Designing a minibinder for an archaeal CARDB domain protein

The target is a CARDB domain-containing protein from Archaea, and the sequence shown may be just one domain of it.

Target sequence: MLIGMLAGCLGSDEDASEEDSLVDLVVYYDSTNATIIEIHNNGQQTSRDGAEFSFNFRETRSDGGDIVTFSFSPGDGTDAVSIDAAVFEATLMAKDDDNNTASQDLTLRVDLFHRDSQSNTQNPSDATIDLAPDDDSLELPAQLKLKSTVENPGSIVFPDTVQVTWTLKNGSGIEMATESEQVGDGQSATWENQQNTPEAAVWTLEINIDAGGNSEDVNVTSELWTIYEEDESEPNPEPPIPE

Starting binder, 73 residues: MSDDLDVDVERVDNGFEVTRLDDVDVVNFEITIRFLPGPIRLFIVLEDEDGDRVVFEVEIDRDGNVRVRVLER

Computed backbone of the complex, before any changes:
Amino acid sequence: MLIGMLAGCLGSDEDASEEDSLVDLVVYYDSTNATIIEIHNNGQQTSRDGAEFSFNFRETRSDGGDIVTFSFSPGDGTDAVSIDAAVFEATLMAKDDDNNTASQDLTLRVDLFHRDSQSNTQNPSDATIDLAPDDDSLELPAQLKLKSTVENPGSIVFPDTVQVTWTLKNGSGIEMATESEQVGDGQSATWENQQNTPEAAVWTLEINIDAGGNSEDVNVTSELWTIYEEDESEPNPEPPIPE
Amino acid sequence: MSDDLDVDVERVDNGFEVTRLDDVDVVNFEITIRFLPGPIRLFIVLEDEDGDRVVFEVEIDRDGNVRVRVLER
């Protein structure tokens, strides 16, 4: 008889100290990758949208009680109140009202996007991006990407051409890439560049405008990305609701 | 009273803990974490089995000070 054979094993096996086996930690999250977005206009930061991660514990259960606590614990080199661009470990934990716990480790990736826009200038300021991690234990960026556009707005009075030179310099001031374009009246030019395994330092995009003694103003939009390796954990989205 | 949904949030080491302070059955416990410029913002949804729902906004600043307020009831 099944009951008679199992009763001695199950009835005498009290699991008083196995916290992980009592809590069934189920966490849904749509994304483990986020991007910080920094927007600067004419030398002023006008916005910064930080990383966002959402964790849903609705299906977390315990045989030992009701789930009452959730915790988020970043790994070494990271602090939850100052997350910046990085790849970092985090431990999610749930606890019931009888102090049984379960935990799950995740790897999260936060990339950085920086846009610098300057208008009506012959002398655009440098665009900079800091690739150094907040802590030496953190992973270095895998890529620096850039896309810079110079627009020569049309002029009825004195239409003229400008010469644009983009120069990307690393933290030691070494020229890593450069490009020159002639930008006619009412036209735009765009330069894209990518650096793999970039030096963990402040990089500078210099943009030099040569109008040949004319007073031709330009508009400049430079976009820079700090991109980490795709080492983040796979997402675990909540299943579709039936009906 | 005892059927009010409520939370406590503590800075713990380099992270944080969110703990319910109610004694009712909760059927939904969701946390959204935004690491915005300045303080962390948490959006915490609690819902009980009667369908009563509350949304808290929590800020944790760089000094570890915590502010909790109700966005929705």

The site centres on two target strand segments, around E52 to N56 and V68 to P74, and their neighbouring loops. It offers exposed backbone, aromatic side chains such as F53, F70 and F72, and the acidic E52 and D79. The binder's second and third strands pair with these segments through backbone hydrogen bonds.

All structures and binding changes here are computed, and none has been confirmed by measurement. Each trial makes substitutions in the current lead, the best binder so far, and is compared with it.

1. If we introduce R11->K and F35->L, should we expect the binder to improve? No, expect no meaningful change. On the first strand, lysine keeps arginine's salt bridge to target D79 and its packing on V81. On the third, leucine still touches target F53 and I83 but loses A51, F72 and A80, including the backbone bond to A51. The contacts do not explain why this costs so little. The starting design remains the current lead.

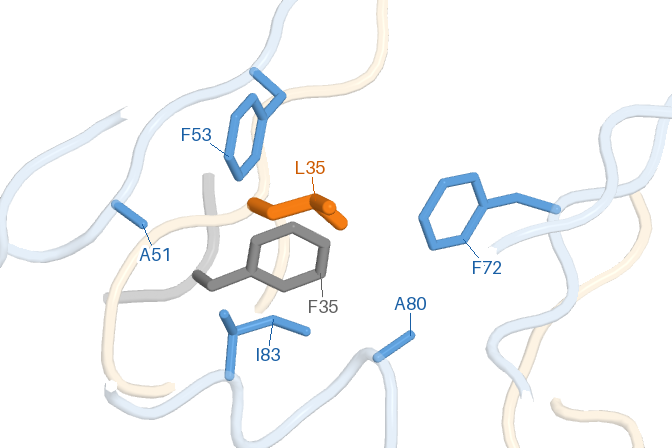
F35->L is shown with target A51, F53, F72, A80 and I83, with the old side chain gray, the new one orange and target residues blue. Only one of the repeated predictions is pictured each time, with dashes for its possible hydrogen bonds; a bond that most other predictions lack is treated as absent in the text.

2. Is the variant with P39->V and I40->T predicted to be the better binder? Yes, it is predicted better. Both positions lie on the fourth strand, and 39 makes no lasting target contact either way. I40 packed on target A80 and V81, while threonine keeps V81 and hydrogen-bonds to the A80 backbone. That bond may help, as may replacing proline with a strand-friendly valine. Both substitutions enter the current lead.

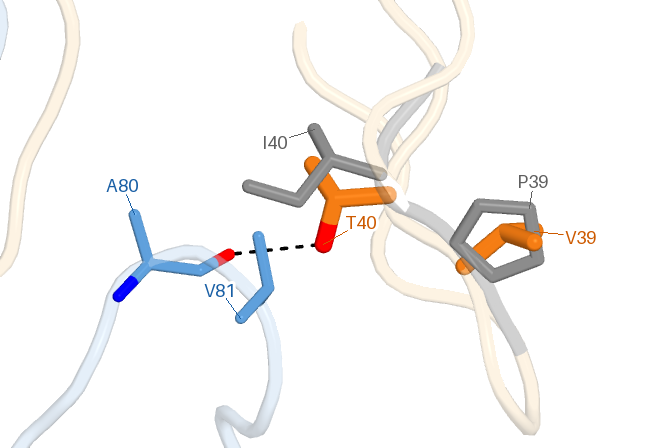
I40->T and P39->V are shown with target A80 and V81.

3. Are R11->N and I31->S together favourable or unfavourable for binding? Strongly unfavourable, by prediction. Neutral asparagine loses both the salt bridge to target D79 and the packing on V81. On the third strand, serine keeps the backbone bond to target F55 but gives up the packing on F57 that I31 makes in the current lead. Either loss could account for the decline.

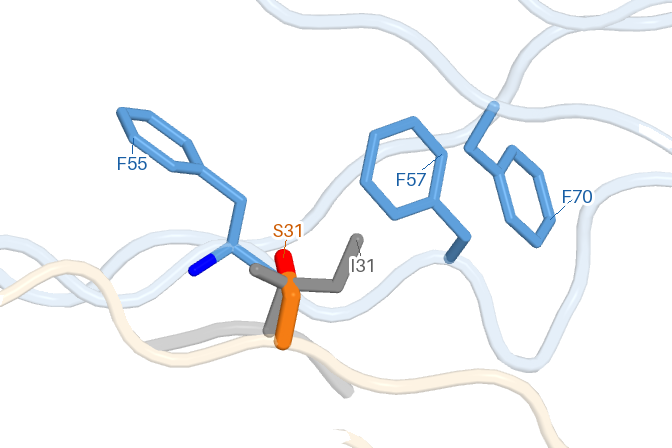
I31->S is shown with target F55, F57 and F70.

4. What impact do R11->K and R62->E have on binding strength? Predicted strength increases. Lysine again preserves the contacts with target D79 and V81, and loop position 62 only grazes V81 with either residue. Binder R20 even loses a hydrogen bond to the backbone of target I67, so the contacts do not explain the gain. Both substitutions are carried into the current lead.

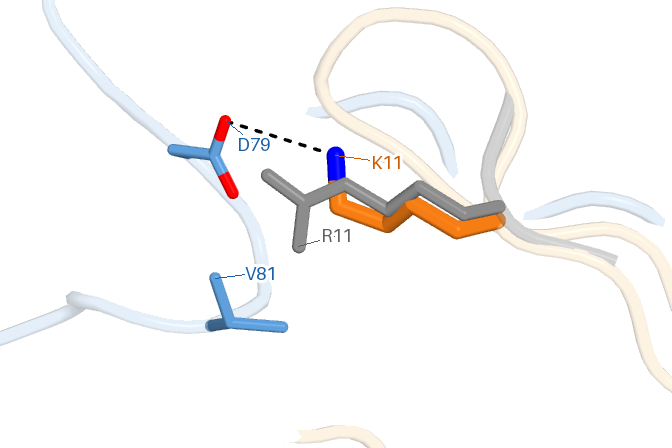
R11->K is shown beside target D79 and V81.

5. If E30->N and F35->H were adopted, would they be worth keeping? No, predicted binding declines sharply. Position 30, on the third strand, packs on target N56 either way. Histidine adds hydrogen bonds to the target backbone at G50 and A80 but leaves F53 and F72, and binder N14 and N28 lose contacts too. A polar ring is probably a poor match for this oily patch.

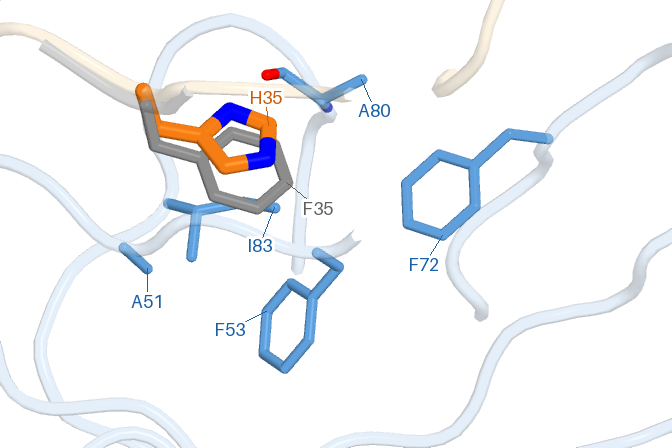
F35->H is shown among target A51, F53, F72, A80 and I83.

6. Should I33->F and I60->V be avoided? As a pair, yes, since predicted binding drops. On the third strand, phenylalanine keeps isoleucine's contacts with target F53, F55 and F72 and adds F70, but binder F16 shifts from target F72 to V81. The larger ring may crowd the interface. On the fifth strand, valine still packs on target V81, though its smaller size could also contribute.

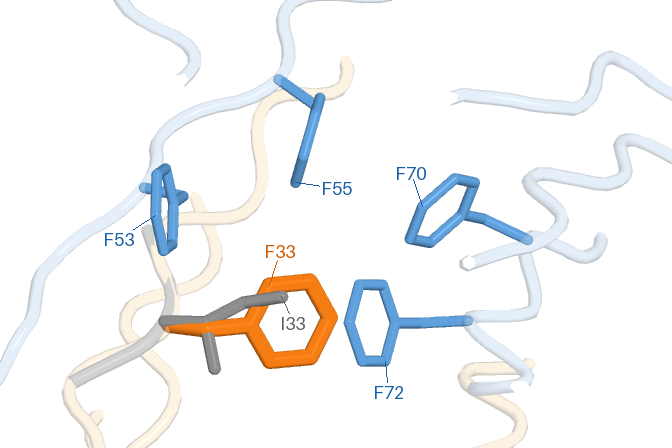
I33->F is shown with target F53, F55, F70 and F72.

7. If we introduce N14->E and E17->Q, should we expect an improvement? No, expect about the same binding. In the loop, glutamate loses asparagine's hydrogen bonds to the backbone of target P74, G75 and T78, but keeps the packing on P74 and D79 and the backbone bond to A80. On the second strand, glutamine rests on target T69 and S71 as glutamate did. The lost bonds appear dispensable in this pairing.

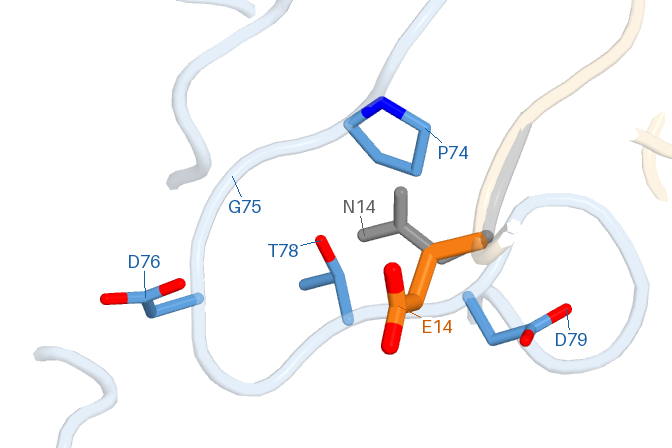
N14->E is shown near target P74, G75, D76, T78 and D79.

8. Is the variant with E17->Y and L36->F predicted to bind better? No, it is predicted worse. Tyrosine keeps target T69 and S71 and reaches M93. On the third strand, L36 only brushed target G50, whereas phenylalanine packs on D49 and G50. The added contacts do not explain the decline, although covering acidic D49 with a nonpolar ring might carry a cost.

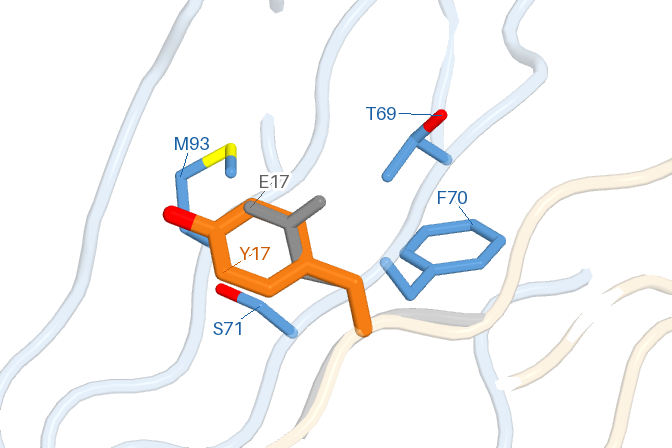
E17->Y is shown with target T69, F70, S71 and M93.

9. Are V18->I and I31->V favourable or unfavourable? Neither, as the pair looks neutral in the prediction. Position 18, on the second strand, keeps its backbone bond to target F70. V31 retains both the backbone bond to target F55 and the packing on F57. Valine and isoleucine are both branched, nonpolar and well suited to strands, which probably makes them easy to exchange here.

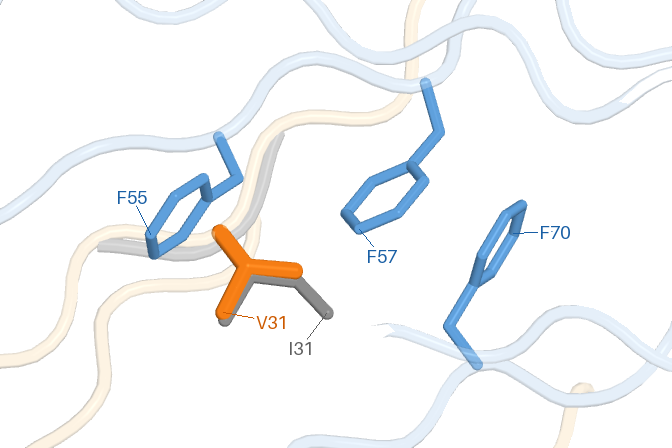
I31->V is shown beside target F55, F57 and F70.

10. How do V27->T and R34->K affect binding strength? Predicted strength is essentially unaffected. Both sit on the third strand, where 27 has only glancing contact with target R58 before and after. R34 formed a salt bridge with target E52, while lysine pairs with D49 and packs on G50. A positive side chain here seems able to use either acidic partner.

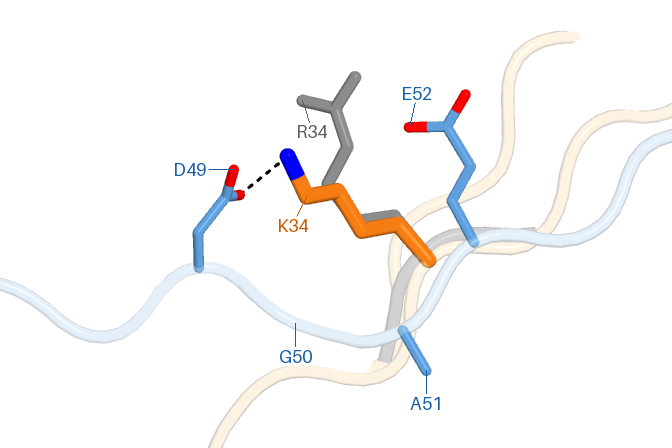
R34->K is shown with target D49, G50, A51 and E52.

11. If E17->Y and D61->Y were adopted, would they be worth keeping? Not especially, as predicted binding barely changes. Y17 again adds target M93 to T69 and S71, and fifth-strand position 61 hardly meets target V81 with either residue. Tyrosine at 17 can therefore be tolerated, which casts suspicion on L36->F in trial 8 without proving it responsible.

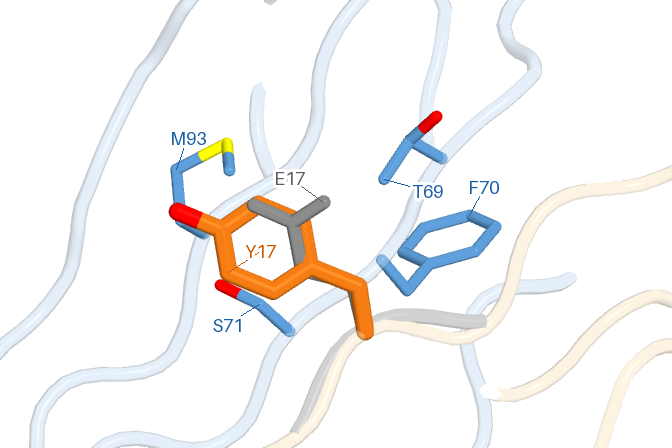
E17->Y is drawn alongside target T69, F70, S71 and M93.

12. Should E30->S and I31->A be avoided? Together, yes, because predicted binding drops. Serine still touches target N56. Alanine keeps the backbone bond to target F55 but packs on F70 instead of F57. Alongside the serine and valine variants at 31, this suggests the position needs more nonpolar bulk than a methyl group, though the substitution at 30 may share the blame.

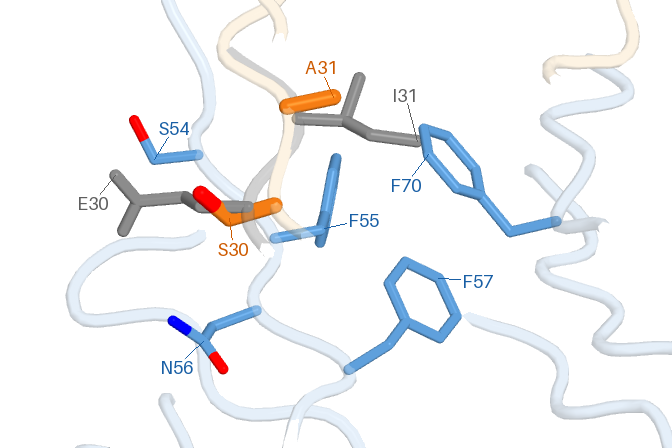
I31->A and E30->S are shown with target S54, F55, N56, F57 and F70.

13. If we introduce E30->L and F35->I, should we expect the binder to improve? No, expect a decline. Leucine at 30 keeps the packing on target N56. I35 holds the backbone bond to target A51 and packs on A51 and I83, but loses F53, F72 and A80. Leucine at 35 kept F53 and was tolerated, so reaching that ring may matter. However, both declines involving 35 also replace E30.

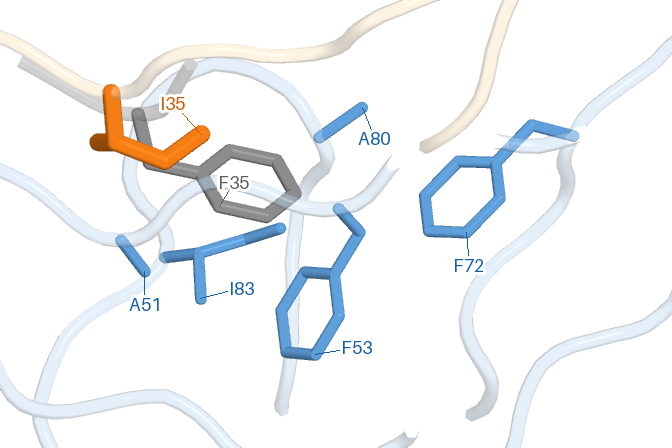
F35->I is shown among target A51, F53, F72, A80 and I83.

14. Is the variant with R34->I and I60->W predicted to be the better binder? No, it is predicted far worse. Isoleucine packs on target G50 and E52 but cannot form the salt bridge that arginine or lysine supplies. Tryptophan still touches target V81, while binder I31 loses target F57. The missing charge, the bulky ring or both may be responsible.

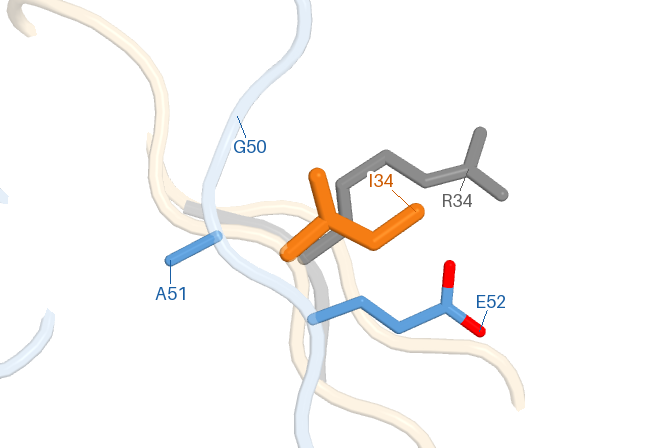
R34->I is shown with target G50, A51 and E52.

15. Are G15->N and F16->A favourable or unfavourable? They are predicted to be highly unfavourable. On the second strand, G15 lay lightly against target F72, S73, P74 and A80, while F16 paired with the F72 backbone and packed on F72 and A80. The variant cannot be placed reliably on the target, so its contacts are unknown. Removing the ring may leave a cavity, and asparagine may not fit where glycine did.

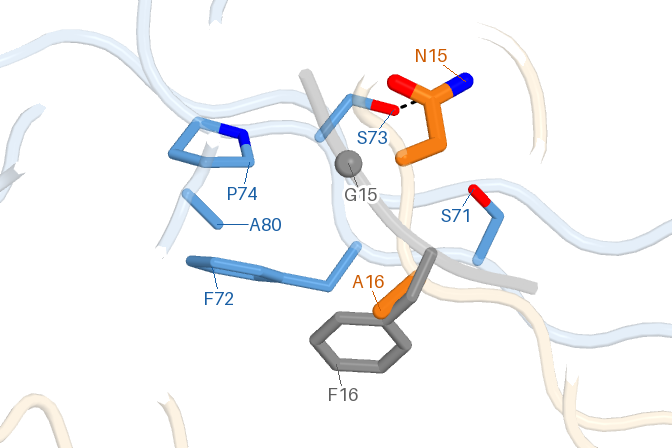
F16->A and G15->N are shown with target S71, F72, S73, P74 and A80.

16. What impact do F16->H and I31->V have on binding strength? Predicted strength decreases greatly. Histidine keeps the backbone bond to target F72 but loses the packing on F72 and A80. V31 keeps its bond to target F55 and shifts from F57 to F70. Since I31->V was tolerated in trial 9, the polar ring at 16 is the likelier cause.

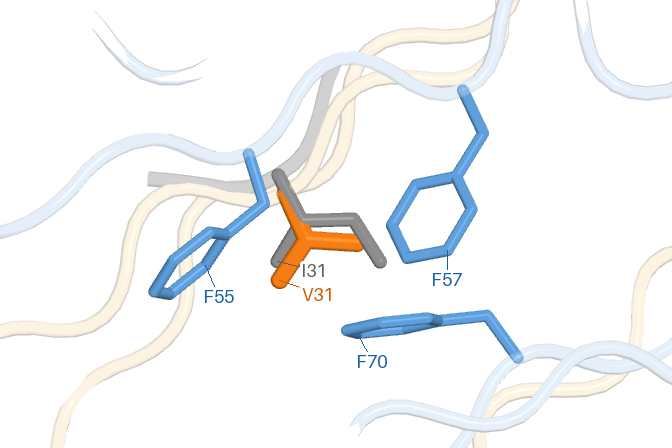
I31->V is drawn with target F55, F57 and F70.

17. If T32->E and P37->Q were adopted, would they be worth keeping? No, predicted binding declines. On the third strand, T32 packed on target E52 and S54 and hydrogen-bonded to S54. Glutamate loses these contacts and brings a negative charge close to E52, a plausible source of repulsion. Loop position 37 packs on target R48 either way, although losing proline's rigidity could also matter.

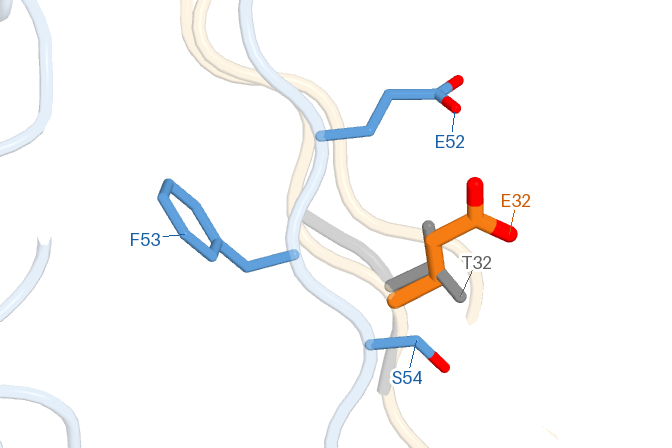
T32->E is shown beside target E52, F53 and S54.

The best design overall is the one from trial 4, carrying R11->K, P39->V, I40->T and R62->E. It is predicted to bind far better than the starting design, and its interface is modelled with confidence.

Final binder: MSDDLDVDVEKVDNGFEVTRLDDVDVVNFEITIRFLPGVTRLFIVLEDEDGDRVVFEVEIDEDGNVRVRVLER

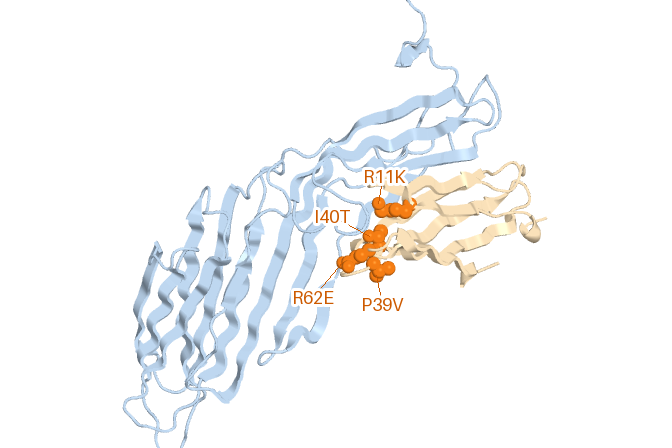
The final complex is shown with the target pale blue, the binder pale orange and side chains that differ from the start as orange spheres.

What does this target want from a binder? The predictions favour strands that pair with its exposed backbone, through binder positions 16, 18 and 20 on one side and 29, 31, 33 and 35 on the other. Against its aromatic patch, they favour phenylalanine at 16, isoleucine or valine at 31, isoleucine at 33, and phenylalanine or perhaps leucine at 35. Around that core, they favour positive side chains at 11 and 34, facing target D79 and E52 or D49, and threonines that hydrogen-bond at 32 and 40. V39 and E62 accompany the predicted gains without an evident role at the interface, while positions 14 and 17 appear more permissive.

Because substitutions came in pairs, the cautions are inferences. The predictions argue against polar or very small residues in the nonpolar core, extra bulk at 33, 36 or 60, removing the positive charge at 11 or 34, and placing an acid at 32 beside target E52. They also favour leaving G15 and E30 in place, since every variant that replaces either is predicted to bind less well.